The starting design was a 66-residue minibinder, modelled as two helices lying against a largely helical surface of a TetR-type C-terminal domain protein from Mammaliicoccus.

Target: MIFIYYPLIFDHLSSYKNINNTIGEIPLLYFTSYVSGAGISFIKHWIQDEKRIDKSYLIKHFTTIVNNGPVPLMEKEQFPK

Starting design: SEEEEEEEEEELAEEKKKEVIELAEPIKKAAVAAIMRFLPGGVAEELVKEFVKFFEKRVEELLAEL

Computed backbone of the complex, before any changes:
């Protein structure tokens, strides 16, 4: 499935021109797949956990990871302020 | 009794489903915000659409497991 969609997605993205930095080395659909999987894993673990952390902590940690990790080296170099 | 036990199990399952739905929304919003932050607008909008489809399908699968 992914191999069939990969060329079509790539053609669509290339229509945005001069977006080499945003396409980078990782096809963008892998990023959305990763983030979706991480979110579902967080929810699933919380539901099954007998000693649940507070929901606000769960959301905060997910938000932190999505924005700052698991790629701290890329964040430091990828987004100059 | 068995009827009382079944009612308690059904109420617990419904509570867990409600909790999944309540958590899914802010988790989805955090992911969408990250996509919109890191990508150009047109690309970000396309990816948000695909992410939401993926995420909502997986939420439905999780709810079906409860």
């Amino acid at each position: 499935m992914i191999f069939i969609y990969y060329p079509l997605i790539f053609d669509h993205l290339s229509s945005y021109k001069n977006i080499n930095n945003t396409i980078g080395e990782i096809p963008l659909l892998y990023f959305t797949s990763y983030v979706s999987g991480a979110g579902i894993s967080f929810i699933k673990h919380w539901i099954q956990d007998e000693k649940r952390i507070d929901k606000s902590y769960l959301i905060k940690h997910f938000t932190t990871i999505v924005n700052n990790g698991p790629v701290p080296l890329m964040e430091k170099e990828q987004f100059p302020k | 009794s068995e009827e009382e036990e079944e009612e308690e199990e059904e109420e617990l399952a419904e509570e867990k489903k409600k909790e999944v739905i309540e958590l899914a929304e802010p988790i989805k919003k955090a992911a969408v915000a990250a996509i919109m932050r890191f990508l150009p607008g047109g690309v970000a909008e396309e990816l948000v659409k695909e992410f939401v489809k993926f995420f909502e399908k997986r939420v439905e699968e999780l709810l079906a497991e409860l």

The binder's first helix ran along the target's Ile43, Trp46, Ile47, Ile59 and Phe62, with salt bridges to Arg52 and Lys55. Its second helix covered the target's stretch from Leu28 to Lys44. Nothing here was measured: the structures were computed, and each edit's effect was judged from a prediction of the interface.

With Ala31Gln in the binder, the complex was predicted to be more stable. The alanine had reached only the target's Phe62, whereas glutamine also met Val66. Its longer side chain probably covered more of this hydrophobic patch, although contacts shifted elsewhere too. This mutant became the incumbent, the best design so far and the base for further edits.

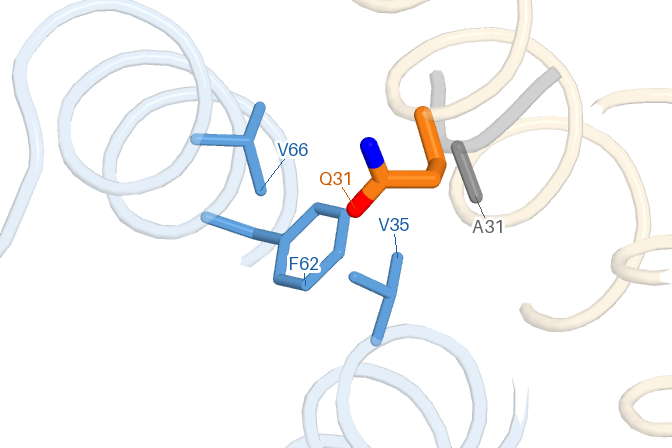
Ala31Gln beside the target's Val35, Phe62 and Val66, with the old side chain gray, the new one orange and target residues blue. Dashes in these pictures mark polar contacts in a single prediction; the description keeps to bonds found in a majority of the models.

The Glu22Tyr, Arg58Asn, Leu66Phe mutant was predicted to bind far less tightly than the incumbent, and could not be placed reliably on the target. Glu22 had formed the salt bridge to the target's Lys55, and Arg58 had hydrogen-bonded to its Ser33 while lying over Gly37 and Ile40. Tyrosine lacks the charge and asparagine the reach, so either loss could have mattered. Leu66 had made no lasting contact.

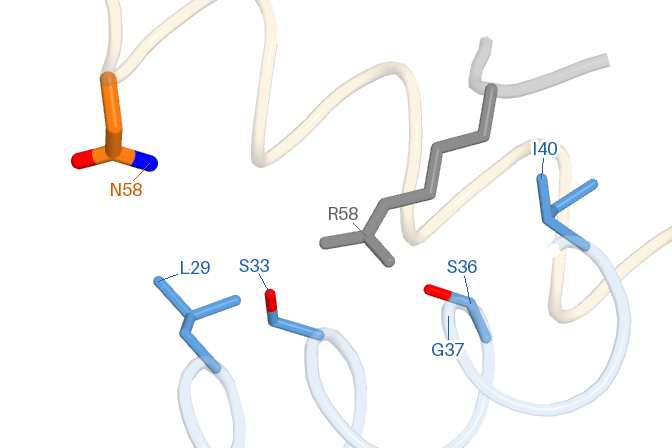
Arg58Asn, superimposed on the earlier pose, with the target's Ser33, Ser36, Gly37 and Ile40.

The binder bearing Ala24Glu and Gln31Ile performed like the incumbent in the prediction and was not kept. Position 24 only grazed the target's Ile43, before and after. Isoleucine at 31 held on to the target's Phe62 and traded Val66 for Val35, suggesting that this patch did not need glutamine's amide.

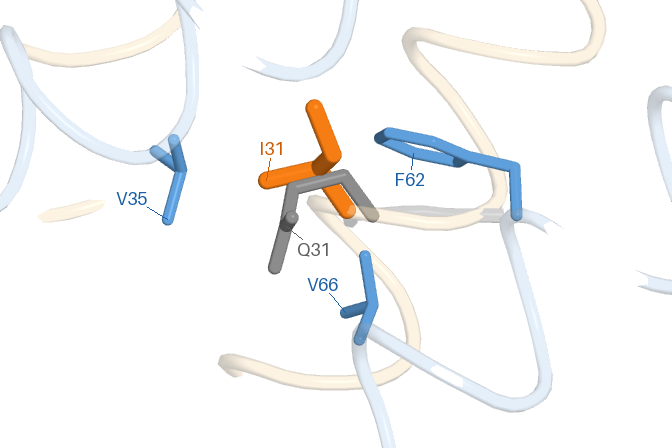
Gln31Ile among the target's Val35, Phe62 and Val66.

Given Pro26Asn, Gln31Ile and Glu50Ile, the binder was expected to form a less stable complex. Asparagine stayed against the target's Ile59, but offered a polar group where proline had offered a nonpolar ring. Position 50 left the target's Leu29 and Thr32 for Tyr16. Since Ile31 behaved as in the previous mutant, the other two edits were the likelier causes.

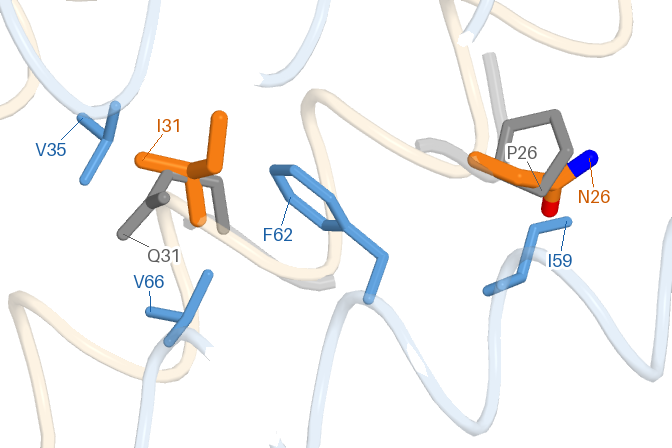
Gln31Ile and Pro26Asn with the target's Val35, Ile59, Phe62 and Val66.

The Leu23Val mutant was predicted to bind about as tightly as the incumbent, which stayed in place. Valine no longer reached the target's Ile59 but still nestled among Ile43, Trp46, Leu58 and the stalk of Lys55. A smaller hydrophobic side chain apparently served this pocket equally well.

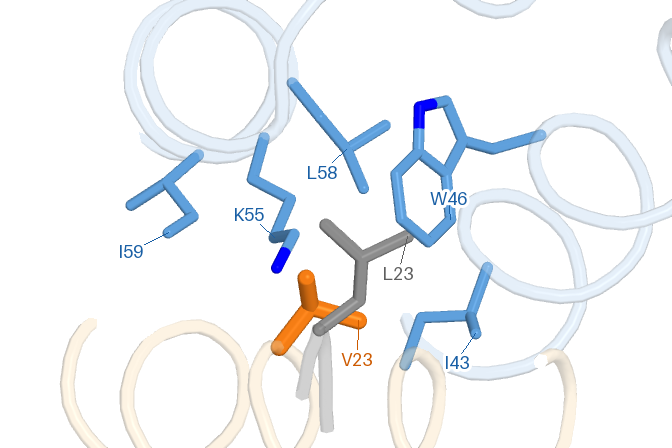
Leu23Val with the target's Ile43, Trp46, Lys55, Leu58 and Ile59.

The binder bearing Ala24Glu and Phe38Trp underperformed the incumbent in the model. Position 24 lost its faint contact with the target's Ile43. Phe38 had only brushed the target's Asn67, while tryptophan lay against Phe31 and Val35. The binder's Gln31, Glu46 and Leu47 each lost a contact, so the larger ring may have found its place at their expense.

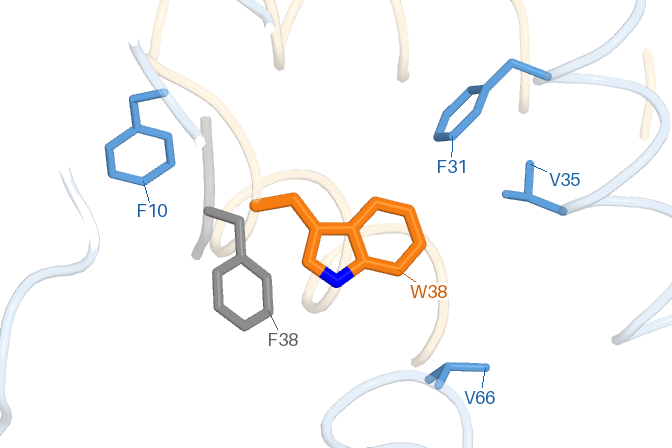
Phe38Trp near the target's Phe31, Val35 and Val66, with the old binder superimposed on the new pose.

With Glu19Lys, Ile27Val and Leu39Lys, the complex was predicted to be far less stable, and no dependable arrangement emerged. Glu19 had rested on the target's Trp46, near Arg52 and Lys55, which could repel a lysine. Ile27 had filled the space between the target's Gly39, Ile43, Ile59 and Phe62, where valine might leave a gap. Leu39 had been marginal, beside the target's Ile23. The three effects could not be separated.

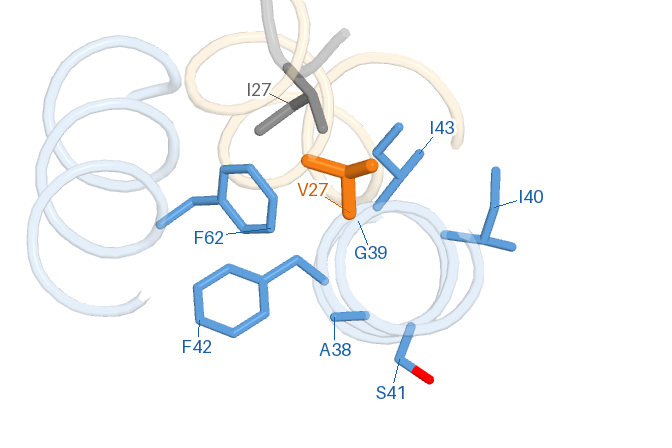
Ile27Val, superimposed on the earlier pose, with the target's Gly39, Ile43 and Phe62.

The Leu23Val, Phe54Leu mutant was predicted to bind more tightly than the incumbent. Val23 sat as it had when tried alone, which pointed to Phe54Leu, at least in this pairing, as the source of the gain. Phenylalanine had touched the target's Leu29 and Ser33, and leucine instead met Ser33 and Ser36, perhaps fitting these small side chains better than a rigid ring. Both edits were carried forward.

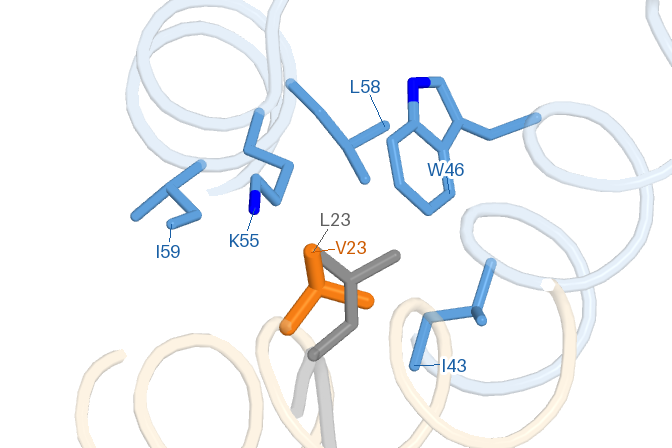
Leu23Val in the pocket of the target's Ile43, Trp46, Lys55 and Leu58, with Ile59 alongside.

The binder bearing Ala24Trp and Ile27Leu fell far below the incumbent in the prediction. Tryptophan only skimmed the target's Ile43, while leucine kept Ile43 and Phe62 and added Ile59. These contacts did not explain the drop. Crowding at 24 or altered branching at 27 may have spoiled the fit.

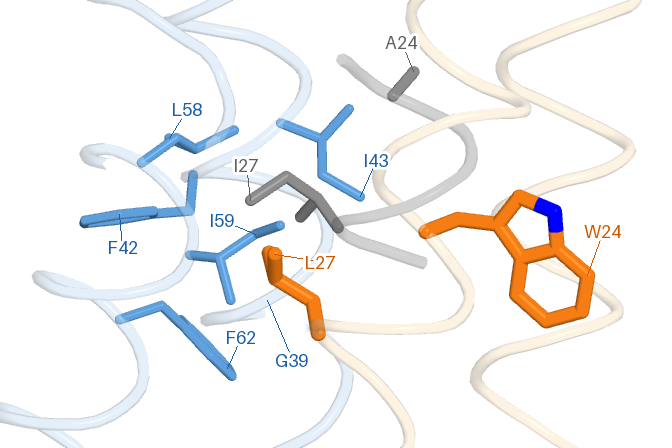
Ile27Leu and Ala24Trp with the target's Ile43, Ile59 and Phe62.

Once the binder acquired Glu22Val and Val23Lys, the computed complex was far less stable and its geometry uncertain. Valine could not replace Glu22's salt bridge to the target's Lys55. Lysine at 23 would also bring a positive charge into the hydrophobic pocket beside that same target lysine, probably compounding the loss.

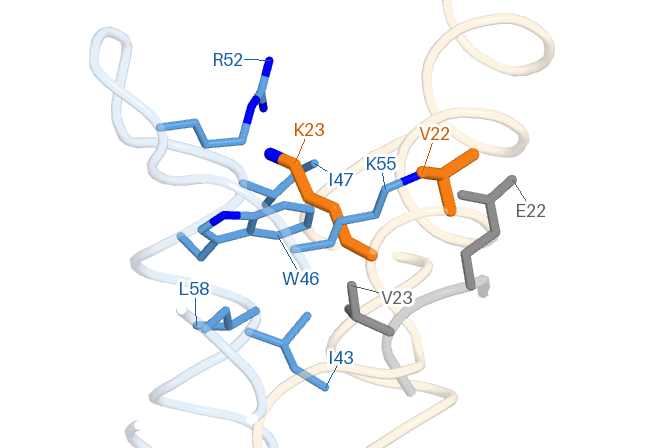
Val23Lys and Glu22Val, superimposed on the earlier pose, with the target's Ile43, Trp46, Lys55 and Leu58.

The Gly42Phe, Phe55Tyr, Arg58Trp mutant was predicted to bind about as tightly as the incumbent and was set aside. Phe42 found the target's Lys17, where glycine had had no regular partner, and Tyr55 kept phenylalanine's contacts with the target's Ser36, Gly39 and Ile40. Trp58 gave up arginine's hydrogen bonds but spread over the target's Ser33, Ser36, Gly37 and Ile40. Broader packing may have offset the lost bonds.

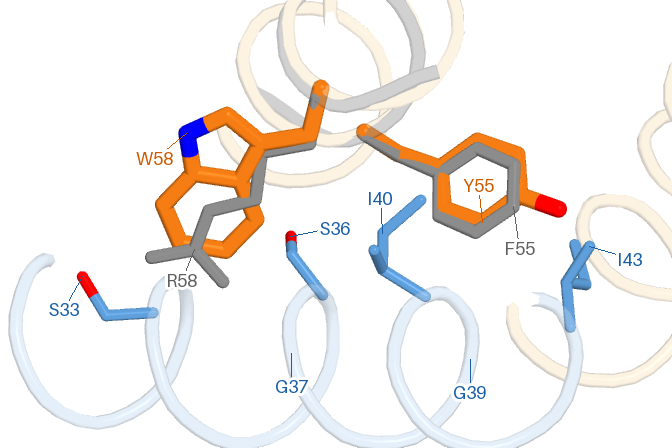
Phe55Tyr and Arg58Trp over the target's Ser33, Ser36, Gly37, Gly39 and Ile40.

The binder bearing Val23Asp, Ile27Met and Val59Phe did far worse than the incumbent in the model, which gave it no trustworthy position. Aspartate would place a charge among the target's Ile43, Trp46 and Leu58, a likely penalty. Methionine replaced the branched side chain against the target's Ile43 and Phe62, and phenylalanine added bulk where Val59 had hardly reached its Ile40. Either could also have contributed.

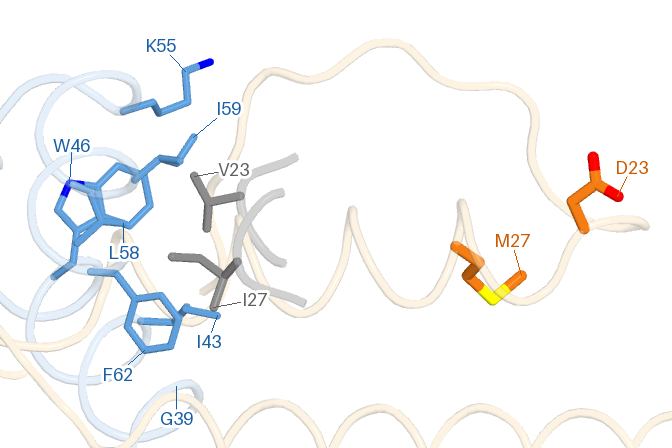
Ile27Met and Val23Asp, superimposed on the earlier pose, with the target's Ile43, Trp46, Leu58 and Phe62.

With Val43Asp, Glu46Lys and Leu66His, the complex was expected to be far less stable. Lys46 stayed on the target's Leu28 and gained a hydrogen bond to Asn21, but positions 43 and 66 lost their light contacts with the target's Ile23 and Ile47. These changes seemed small for such a drop, though aspartate may have been poorly suited to its nonpolar surroundings.

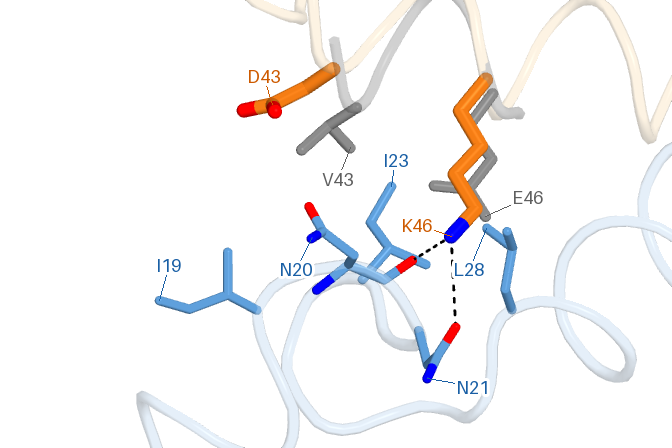
Glu46Lys and Val43Asp near the target's Asn21, Ile23 and Leu28.

The Glu5Ser, Phe38Leu, Leu47Ala mutant was predicted to bind much like the incumbent and did not replace it. Position 5 lay away from the target, and position 38 lost only a glancing contact with the target's Asn67. Leu47 had pressed against the target's Leu28, Phe31 and Thr32, whereas alanine just reached Leu28 and Thr32. That packing was apparently dispensable.

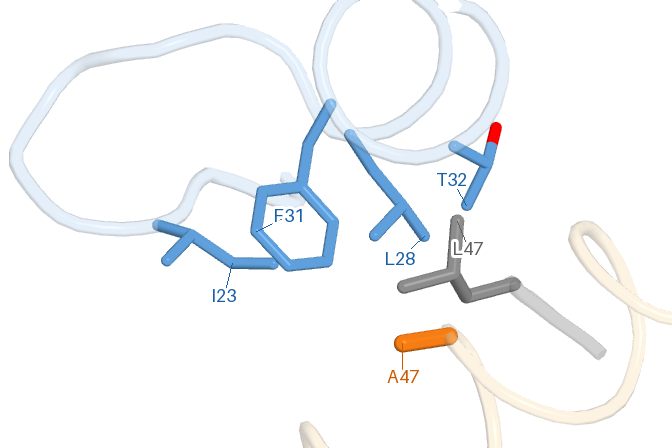
Leu47Ala with the target's Ile23, Leu28, Phe31 and Thr32.

The binder bearing Pro26Lys and Glu46Arg underperformed the incumbent in the prediction. The new side chains kept the old partners, the target's Ile59 and Leu28 respectively. However, the binder's Val20 and Val23 both lost the target's Ile43, and Val23 lost Leu58 too. Replacing the proline may have changed how the first helix sat.

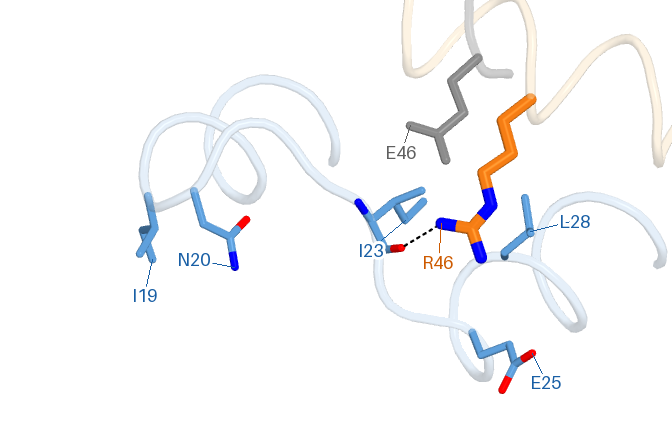
Glu46Arg near the target's Asn20, Ile23, Glu25 and Leu28.

Given Glu46Arg, Leu47Ala and Phe55Tyr, the binder was predicted to form a more stable complex. Arg46 lay loosely by the target's Asn20, Asn21 and Leu28, and Ala47 only lightly met the surface that leucine had covered. Tyr55 kept the target's Ser36 and Ile40 but not Gly39. The lighter contacts did not account for the gain, and each edit had appeared earlier in a mutant that brought none, so they may have acted together. All three entered the incumbent.

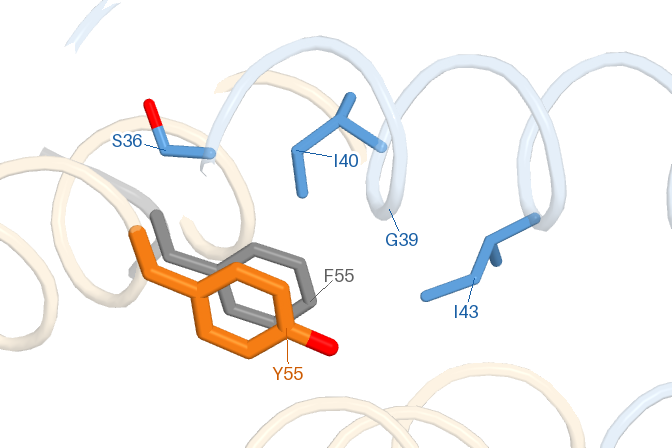
Phe55Tyr with the target's Ser36, Gly39, Ile40 and Ile43.

The Ala30Ile, Phe38Arg, Glu50Gln mutant was predicted to bind less tightly than the incumbent. Ile30 added the target's Val66 to Phe62 and Thr63, and Arg38 remained marginal beside its Asn67. Gln50 exchanged the target's Leu29 for Leu28 and hydrogen-bonded to Thr32. Meanwhile the binder's Leu54 lost the target's Ser33, and Arg58 lost a hydrogen bond to it, so the local gains may have unsettled the wider fit.

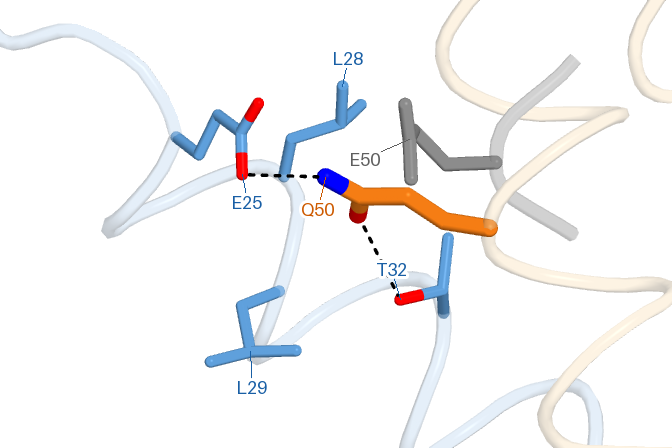
Glu50Gln with the target's Glu25, Leu28, Leu29 and Thr32.

The binder bearing Glu45Arg and Tyr55Phe performed like the incumbent in the model and was not adopted. Position 45 stayed clear of the target, and phenylalanine regained the target's Gly39 alongside Ser36 and Ile40. Tyrosine's hydroxyl therefore seemed to contribute little.

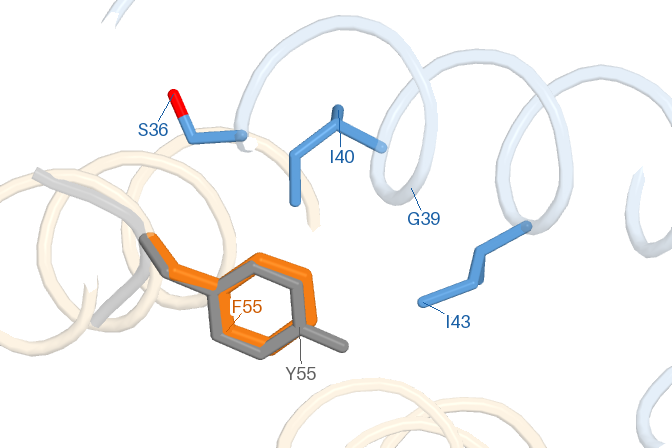
Tyr55Phe against the target's Ser36, Gly39, Ile40 and Ile43.

The best design overall carried Leu23Val, Ala31Gln, Glu46Arg, Leu47Ala, Phe54Leu and Phe55Tyr. Its interface was modelled with confidence, and its predicted binding was far better than that of the start.

Final design: SEEEEEEEEEELAEEKKKEVIEVAEPIKKAQVAAIMRFLPGGVAERAVKEFVKLYEKRVEELLAEL

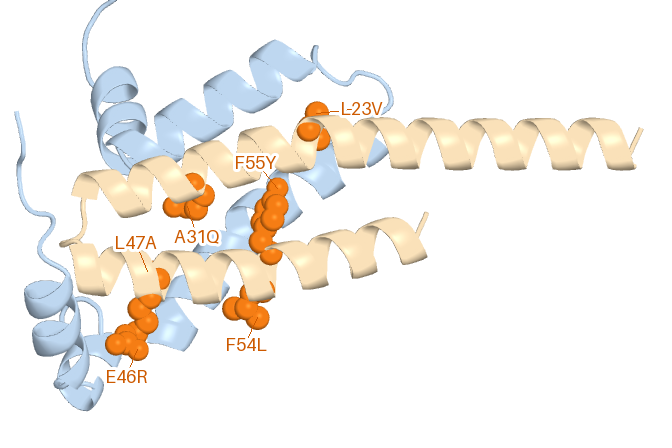
The final complex, with the target pale blue, the binder pale orange and side chains that differ from the start as orange spheres.

On the binder's first helix, the predictions favored valine or leucine at 23 and isoleucine at 27, against the target's hydrophobic surface of Ile43, Trp46, Leu58 and Phe62. Position 31 did best with a side chain longer than alanine, either glutamine or isoleucine. Glu19 and Glu22 complemented the target's Arg52 and Lys55.

On the second helix, the favored designs had Phe51, leucine at 54, an aromatic ring at 55 and arginine or tryptophan at 58, together covering the target from Thr32 to Ile40. The binder's Leu62 and Glu65, never varied, met the target's Lys44. Arg46 and Ala47 were favored only in combination.

The predictions argued against a charge at binder position 23, aspartate at 43, tryptophan at 24 or 38, and replacing Glu19, Glu22, Pro26 or Ile27. All of these warnings came from mutants with several edits, so none was established for a single position.